Minibinder substitutions against a Cryobacterium MogA/MoaB protein

The target was a MogA/MoaB family molybdenum cofactor biosynthesis protein from Cryobacterium.

Target sequence: MTTNTPTDATPRVAQIIVASTRAAAGIYPDRTGPVIDAWLVDRGWTVDALHVVPDGDRVGQALGAAIAARCDLVITTGGTGVSPHDETPEQTLPHLDRLIPGLAEELRRRGAASTPLALLSRGYVGVARGRTVVVNLPGSTGGVRDGLAVLDDVLPHLIDQLHGRDH

Starting binder sequence: DDFFDFLESEEFLDAYRYFRKYKKKHGRKYILSLEEFLDLFREYKRERDKEAVYYLFKFVYAYYYRKHGRDEARELERRYLEILNQ

Co-folded model of the target and the binder:
């Protein structure tokens, strides 16, 4: 396991939202939230919340609260497919002032190398209120792993750019 | 065999859930004293093998390192090893 040395850099605060009706009901365990949490901690983030909520309005409410709390990053997992219960994109889009469609496309492209079903993901990546990066990831552990690998390449630069620390 | 294999293991998932329940029971999220973390290890150890306890330690060490720095994380590690030898 790789650990990062602490620095005097500005703290980075993240929240995680797991969109899963069955996990929220306790029917079976959330497997993606813990992966994202540990990944963020290993890379120096402060994760101040992990929410497991049913699909639909509860996702939008959790996003709204995280944005109001002025988090630097919110990662959602789940609810990005084409079924009627998959509402994470619809709950996410109203919060976003700016879309980053190239990054959303890259998340799908990297997932498609693993399974063509990744092309069915309807997730967004964007910025809310000039501060919070929001990333929709799929609900499978494989999709999360692929997505985090993409974020690893660009996320520190994106956050720094938004905070005026880039370059 | 890499970091994601560790994060996806059943052993890590069990340890992570235990840690979350323990933090919720004992107060503010992410603010626990050294002694509270050591009590977590003692409690988890009673019903689980050394490998499972090691997975919990790896996550807690990373968390503690980020919050308090290297010297305090090394003290946590030293105390954890004492607990394992009991």
């Amino acid at each position: 396991m790789t650990t990062n040395t602490p620095t005097d850099a500005t703290p980075r605060v993240a929240q995680i939202i797991v969109a899963s009706t069955r996990a929220a009901a306790g029917i079976y365990p959330d497997r993606t939230g813990p992966v994202i949490d540990a990944w963020l901690v290993d890379r120096g983030w402060t994760v101040d919340a992990l929410h497991v909520v049913p699909d639909g309005d509860r996702v939008g409410q959790a996003l709204g609260a995280a944005i109001a709390a002025r988090c630097d990053l919110v990662i959602t997992t789940g609810g990005t497919g084409v079924s009627p219960h998959d509402e994470t994109p619809e709950q996410t889009l109203p919060h976003l002032d700016r879309l980053i469609p190239g990054l959303a496309e890259e998340l799908r492209r990297r997932g498609a190398a693993s399974t063509p079903l990744a092309l069915l993901s309807r997730g967004y990546v964007g910025v809310a209120r000039g501060r919070t990066v929001v990333v929709n990831l799929p609900g499978s552990t494989g999709g999360v792993r692929d997505g985090l690998a993409v974020l690893d390449d660009v996320l520190p630069h994106l956050i720094d750019q938004l905070h005026g620390r880039d370059h | 065999d890499d970091f994601f294999d560790f994060l996806e293991s059943e052993e890590f998932l069990d340890a992570y859930r235990y840690f979350r329940k323990y933090k919720k029971k004992h107060g503010r999220k992410y603010i626990l004293s050294l002694e509270e973390f050591l009590d977590l290890f003692r409690e988890y150890k009673r019903e689980r093998d050394k490998e499972a306890v090691y997975y919990l330690f790896k996550f807690v060490y990373a968390y503690y390192y980020r919050k308090h720095g290297r010297d305090e994380a090394r003290e946590l590690e030293r105390r954890y090893l004492e607990i394992l030898n009991q």

All structures and binding outcomes described here were predicted by computation, and none was measured.

The first mutant was F6L, in helix 1 of the binder, where Phe6 had no consistent contact with the target. Predicted affinity fell sharply relative to the starting design, which remained the parent. The mutant could not be placed on the target with confidence. The contacts did not explain this, although the ring may have supported the binder's own fold.

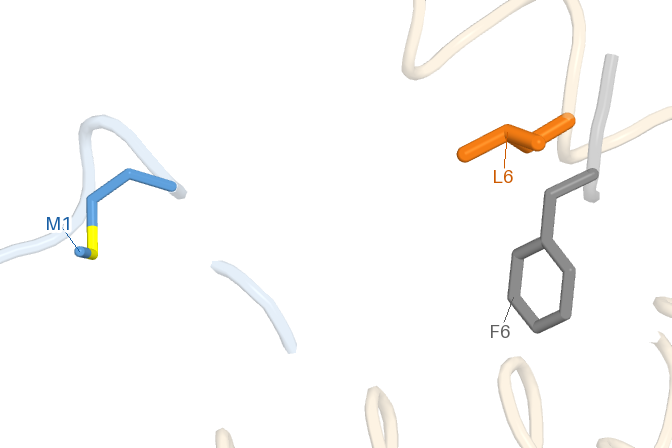
F6L near target Met1, with the old side chain in gray, the new one in orange and target residues in blue. Throughout, dashed lines are the polar contacts of just the one model drawn; only those that persist from model to model count as bonds in the text.

F4H/Y30F combined substitutions in helix 1 and a loop. Binder Phe4 had packed against Val35, Trp39, Arg145 and Leu148 of the target, while binder Tyr30 had no regular partner there. The pair was predicted to destabilize the complex severely and was dropped. No reliable binding mode emerged. A polar histidine plausibly suited the largely hydrophobic surroundings of position 4 poorly, though Y30F could have contributed.

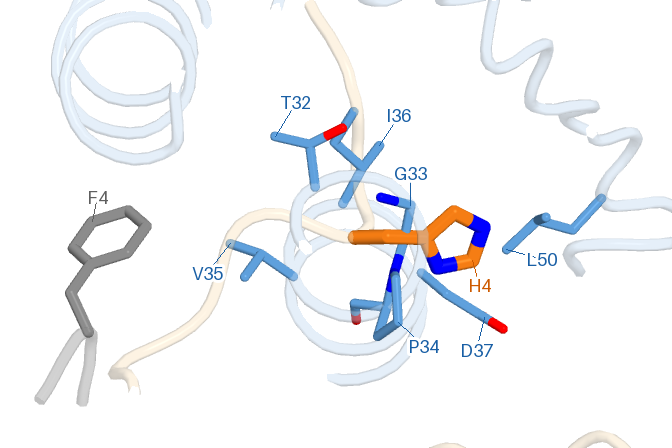
F4H overlaid on the parent's pose, with target residues including Pro34, Val35 and Ile36.

F6H/E10N replaced binder Phe6 together with Glu10, a helix 2 residue that formed a salt bridge with target Arg31. This mutant came out behind in the prediction and was not kept. Its position on the target was uncertain. Neutral asparagine cannot form a salt bridge, but replacing Phe6 had already been costly by itself, so either substitution might have been responsible.

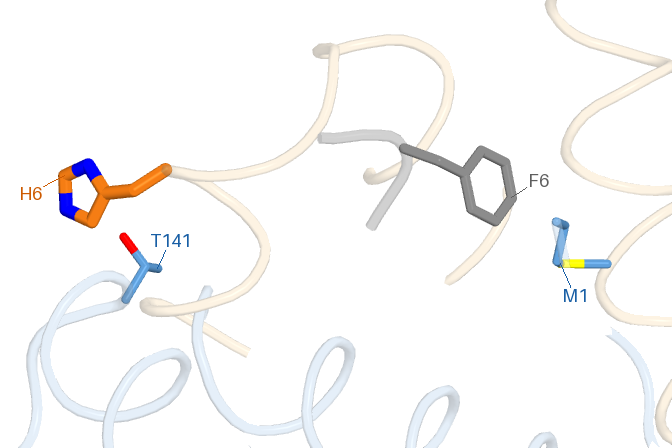
F6H overlaid on the parent's pose, with target Met1 and Thr141.

In Y65R/R70E, the binder lost Tyr65 of helix 4, which only grazed target Asn4, and Arg70 of helix 5, which made no lasting target contact. Predicted affinity increased, and the mutant became the parent. The new Arg65 brushed target Asp42, while Glu70 remained unengaged. A positive charge near that aspartate may have helped, but so light a contact explained little, and neither substitution was tested alone.

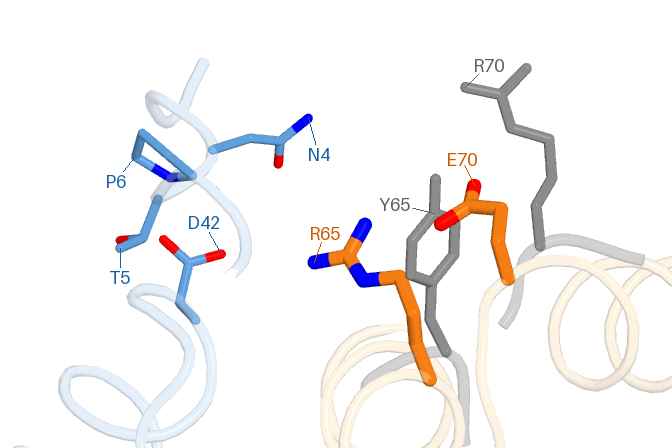
Y65R and R70E, with target Asn4, Thr5, Pro6 and Asp42.

Y63L/K67I altered two helix 4 residues at the edge of the interface. Binder Tyr63 had lightly touched target Val41, and binder Lys67 had done the same with target Thr46. The combination was predicted to be strongly deleterious, so the parent was retained. The model gave no dependable arrangement of the two proteins. Such marginal contacts did not account for a loss of this size, and the cause could not be assigned to either position.

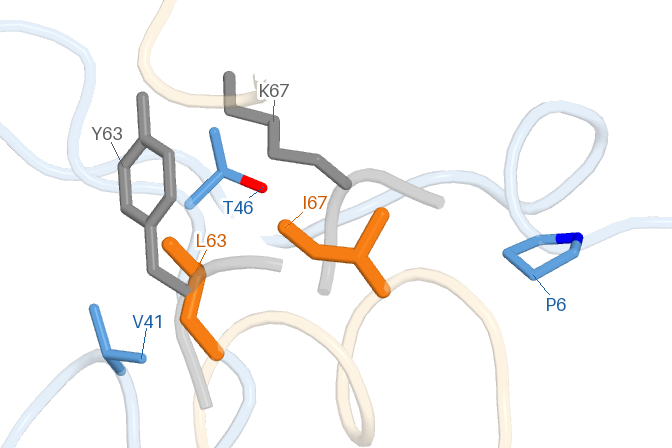
Y63L and K67I, with target Pro6, Val41 and Thr46.

V53L lengthened a hydrophobic side chain in binder helix 4 that had no sustained contact with the target. The substitution was predicted to be about neutral and was not carried forward. Leu53 did not engage the target either, consistent with a conservative exchange away from the interface.

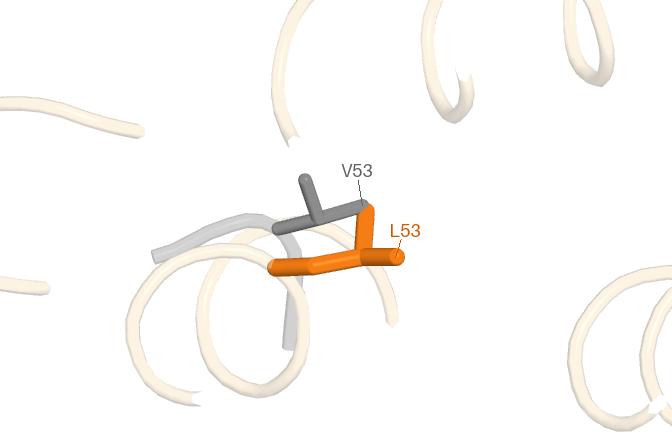
V53L, with no target residue near enough to be drawn.

F4D put an aspartate in place of the binder ring that lay against target Val35, Trp39, Arg145 and Leu148. Predicted affinity decreased steeply, and the parent stood. No convincing complex was obtained. Although aspartate might in principle have paired with target Arg145, it is short, charged and costly to strip of water. The result suggested that this patch needed nonpolar coverage, in agreement with the earlier mutant carrying His4.

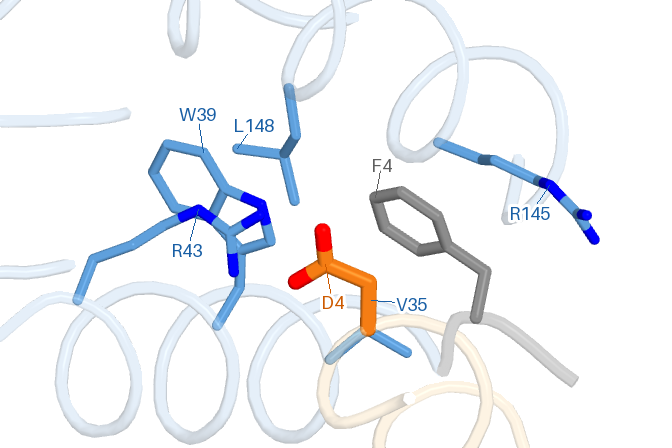
F4D overlaid on the parent's pose, with target Val35, Trp39, Arg43, Arg145 and Leu148.

L7K changed the residue one turn further along binder helix 1, where Leu7 rested on target Val35, Ala38 and Trp39. The mutant came out far behind in the prediction and was discarded. It had no well-defined placement on the target. Lysine probably brought a long, charged side chain onto a hydrophobic surface that offered nothing to offset the charge.

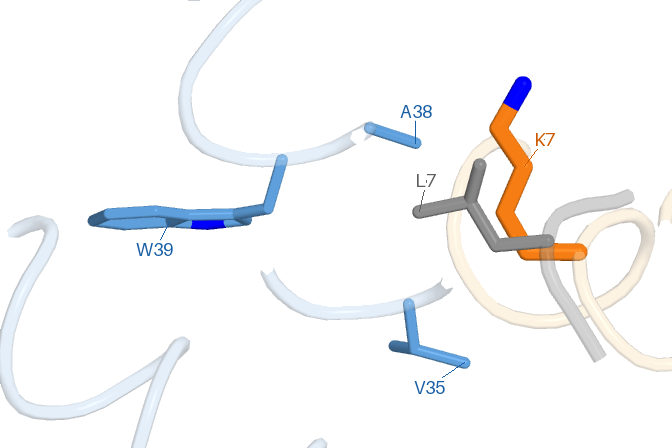
L7K, with target Val35, Ala38 and Trp39.

L13M/F59H involved helices 2 and 4. Binder Leu13 had packed against target Arg31 and Pro34, and binder Phe59 against target Ala38 and Val41. Together the substitutions were predicted to destabilize the complex greatly, and neither was kept. The binding mode was left unresolved. Putting a polar ring against small hydrophobic side chains seemed the likelier cause, since methionine resembles leucine, but the effects were not separated.

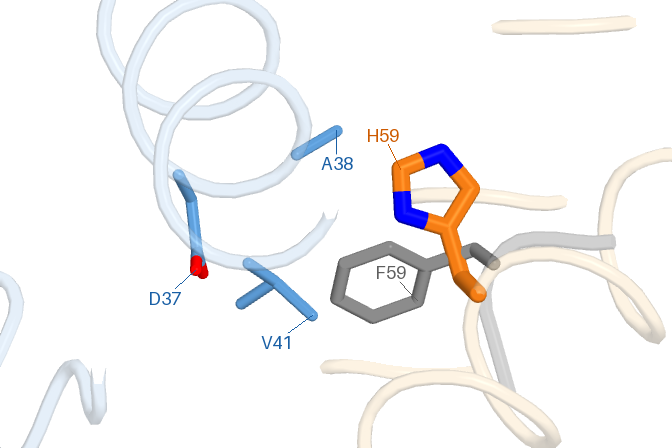
F59H overlaid on the parent's pose, with target Asp37, Ala38 and Val41.

Y63F removed the hydroxyl from binder Tyr63, which made only glancing contact with target Val41. Predicted affinity fell, leaving the parent unchanged. Phe63 actually packed more fully against that valine, so the contacts did not explain the decline. Closer packing at one position was evidently no guarantee of a better prediction overall.

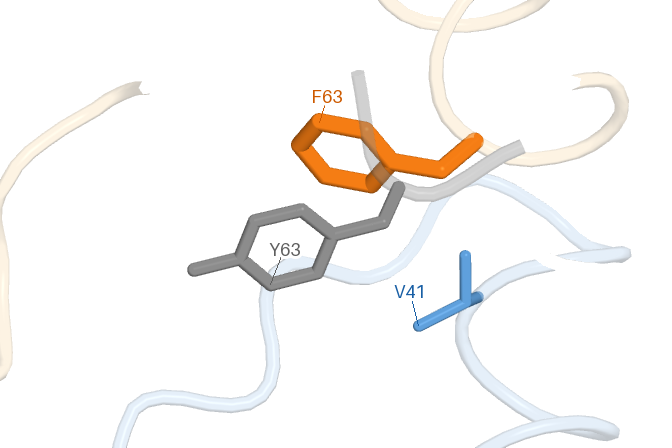
Y63F, with target Val41.

F4D/Y16F paired the aspartate at position 4 with a substitution in helix 2. Binder Phe4 had covered the patch around target Trp39, while binder Tyr16 lay against target Pro34 and Asp37 and hydrogen-bonded to the latter. A large decrease in affinity was predicted, and the mutant was set aside. It could not be docked reliably. Because F4D alone had behaved the same way, the result said little about Y16F.

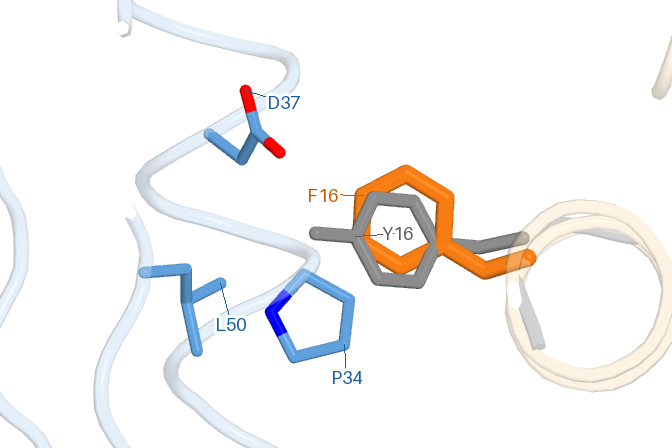
Y16F overlaid on the parent's pose, with target Pro34, Asp37 and Leu50.

Y16F/R66M changed two hydrogen-bonding residues of the binder. Tyr16 had bonded to target Asp37, and Arg66 in helix 4 had packed against target Gly44 while bonding to its backbone and to target Thr46. The pair was predicted to be highly deleterious and was not adopted. No trustworthy pose remained. Neither replacement side chain can donate a hydrogen bond, so the binder may have lost polar anchors on separate helices at once.

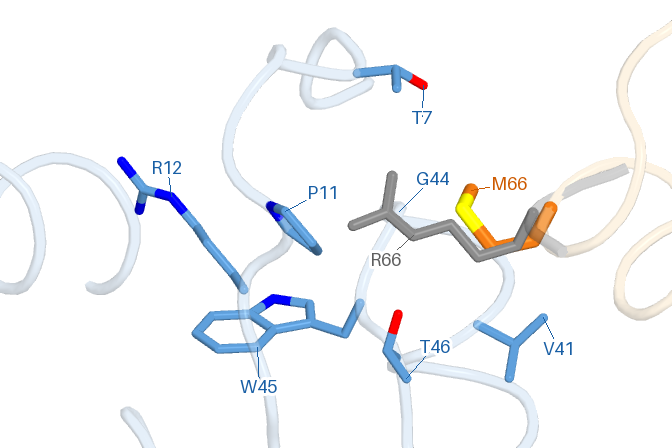
R66M, with target residues including Val41, Gly44, Trp45 and Thr46.

E10D/F12W shortened one helix 2 side chain and enlarged another. Binder Glu10 had been paired with target Arg31, and binder Phe12 had sat against target Pro34 and Ala38. The mutant came out behind in the prediction, and the parent was kept. Asp10 preserved the salt bridge, and Trp12 retained the packing while adding a hydrogen bond to the backbone of target Pro34. Binder Tyr16 also reached target Leu50. However, binder Leu7 lost contact with target Trp39, as did binder Leu13 with target Pro34. The larger ring may have displaced its neighbors, though a cost from the shorter acid was also possible.

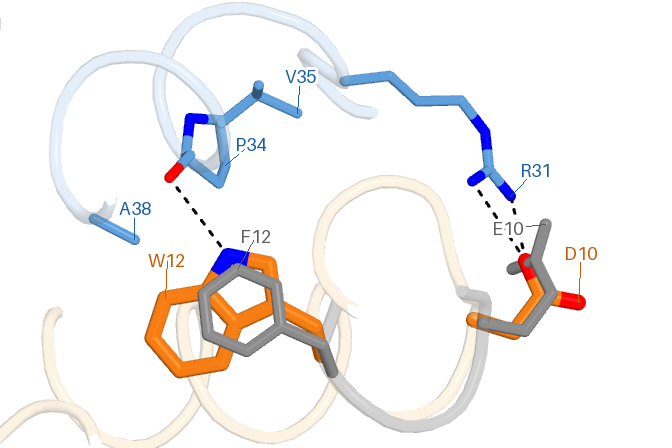
F12W and E10D, with target Arg31, Pro34, Val35 and Ala38.

L7A trimmed the helix 1 leucine that contacted target Val35, Ala38 and Trp39 to a methyl side chain. Predicted affinity rose substantially, and this mutant became the parent. Of those target residues, Ala7 touched only Val35, but other parts of the binder gained contacts. Binder Phe3 reached target Ala38, and binder Arg20 packed against target Leu50 and hydrogen-bonded to its backbone, while the salt bridge from binder Asp5 to target Arg145 was lost. A smaller residue probably let the helices settle more favorably onto the target. Taken with L7K, this suggested that position 7 was best kept small and nonpolar.

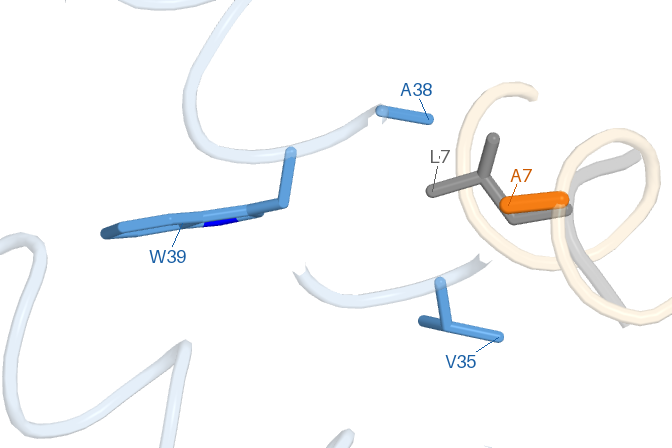
L7A, with target Val35, Ala38 and Trp39.

L13Q/Y63I was made on the new parent, in which binder Leu13 packed against target Arg31 and binder Tyr63 against target Val41. The pair was predicted to stabilize the complex, and both substitutions were carried forward. Gln13 lay against target Arg31 and Pro34 and added a hydrogen bond to the Arg31 backbone, while Ile63 maintained the contact with target Val41. Binder Arg17 also came close to target Arg31, a potentially repulsive pairing. Glutamine may have suited this partly polar loop edge by combining packing with hydrogen bonding, but its contribution was not isolated from that of Ile63.

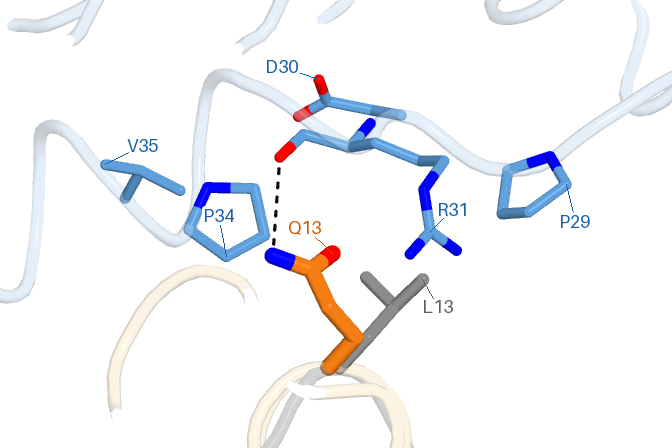
L13Q, with target Pro29, Asp30, Arg31, Pro34 and Val35.

F3H exchanged the helix 1 phenylalanine that packed against target Ala38, Trp39 and Asp42 for a smaller, polar ring. Predicted affinity decreased markedly, and the parent was retained. His3 still touched target Ala38 and Trp39 and formed a hydrogen bond to the Trp39 backbone, but no longer packed against Asp42. The new bond apparently did not repay the loss of hydrophobic surface.

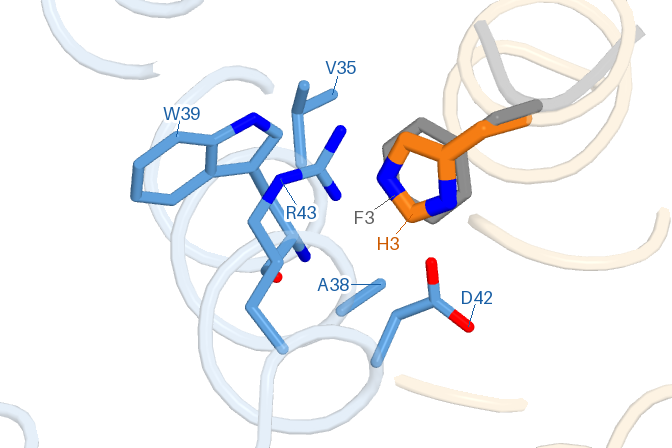
F3H, with target Val35, Ala38, Trp39, Asp42 and Arg43.

Y16F was then made alone, on a parent in which binder Tyr16 contacted target Pro34, Asp37 and Leu50 and hydrogen-bonded to Asp37. The substitution was predicted to be deleterious and was not kept. Phe16 preserved the packing but lacked the hydrogen bond. This clean comparison pointed to the tyrosine hydroxyl as a useful partner for the target's carboxylate.

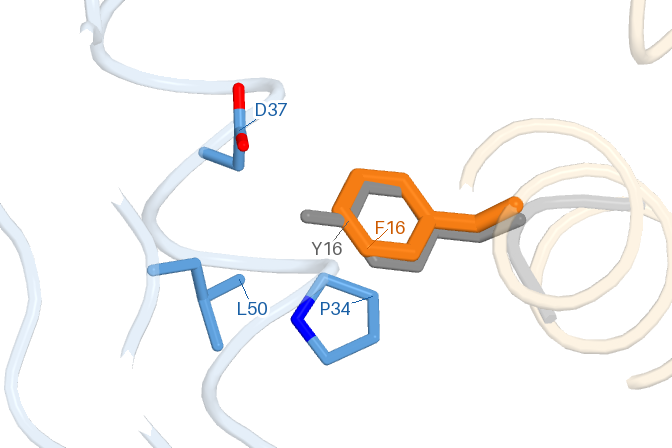
Y16F, with target Pro34, Asp37 and Leu50.

F3T placed a small hydroxyl-bearing residue where binder Phe3 lay across target Ala38, Trp39 and Asp42. Predicted affinity fell, and the parent stayed as it was. Thr3 hydrogen-bonded to target Asp42 but gave up the packing. As with histidine, a polar contact seemed a poor trade for the phenyl ring, although the contacts did not explain why threonine cost less.

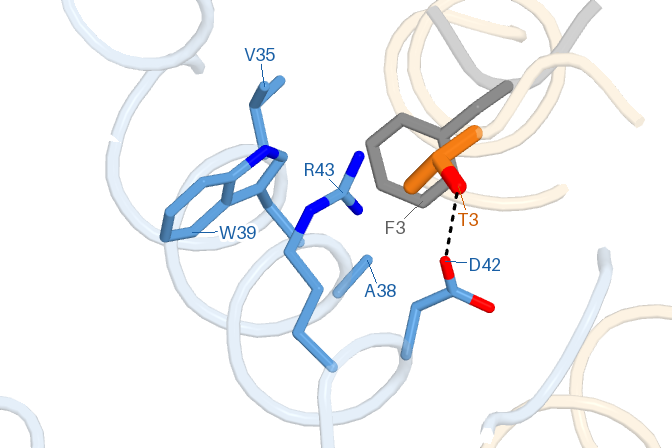
F3T, with target Val35, Ala38, Trp39, Asp42 and Arg43.

The best design overall carried L7A/L13Q/Y63I/Y65R/R70E. It came out far ahead of the starting binder in the prediction, with a confidently modelled interface.

Final binder sequence: DDFFDFAESEEFQDAYRYFRKYKKKHGRKYILSLEEFLDLFREYKRERDKEAVYYLFKFVYAIYRRKHGEDEARELERRYLEILNQ

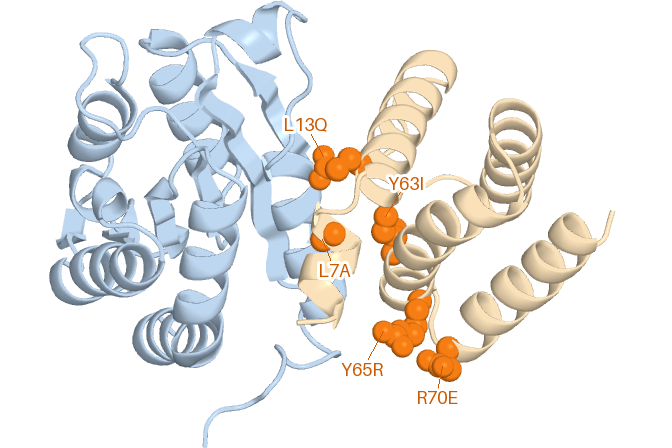
The final complex, with the target in pale blue, the binder in pale orange and the side chains that differ from the start as orange spheres.

The predictions favored hydrophobic coverage of the target helix running from Pro34 to Asp42. Binder Phe3 lay against target Ala38 and Trp39, and binder Phe4 spanned target Val35, Trp39, Arg145 and Leu148, with a small Ala7 beside them. Binder Phe12, Phe59 and Ile63 extended the coverage over target Pro34, Ala38 and Val41, although their individual importance was less certain.

Around this patch, the favored design had polar partners matched to the target. The best supported was binder Tyr16, whose hydroxyl bonded to target Asp37. Binder Glu8 and Glu10 paired with target Arg145 and Arg31, respectively, while binder Gln13, Arg20 and Arg66 bonded to the target backbone at Arg31, Leu50 and Gly44. The predictions argued against polar or charged replacements at binder positions 3 and 4, a long or charged side chain at position 7, and removal of the Tyr16 hydroxyl. They also favored keeping binder Phe6, despite its lack of a consistent target contact.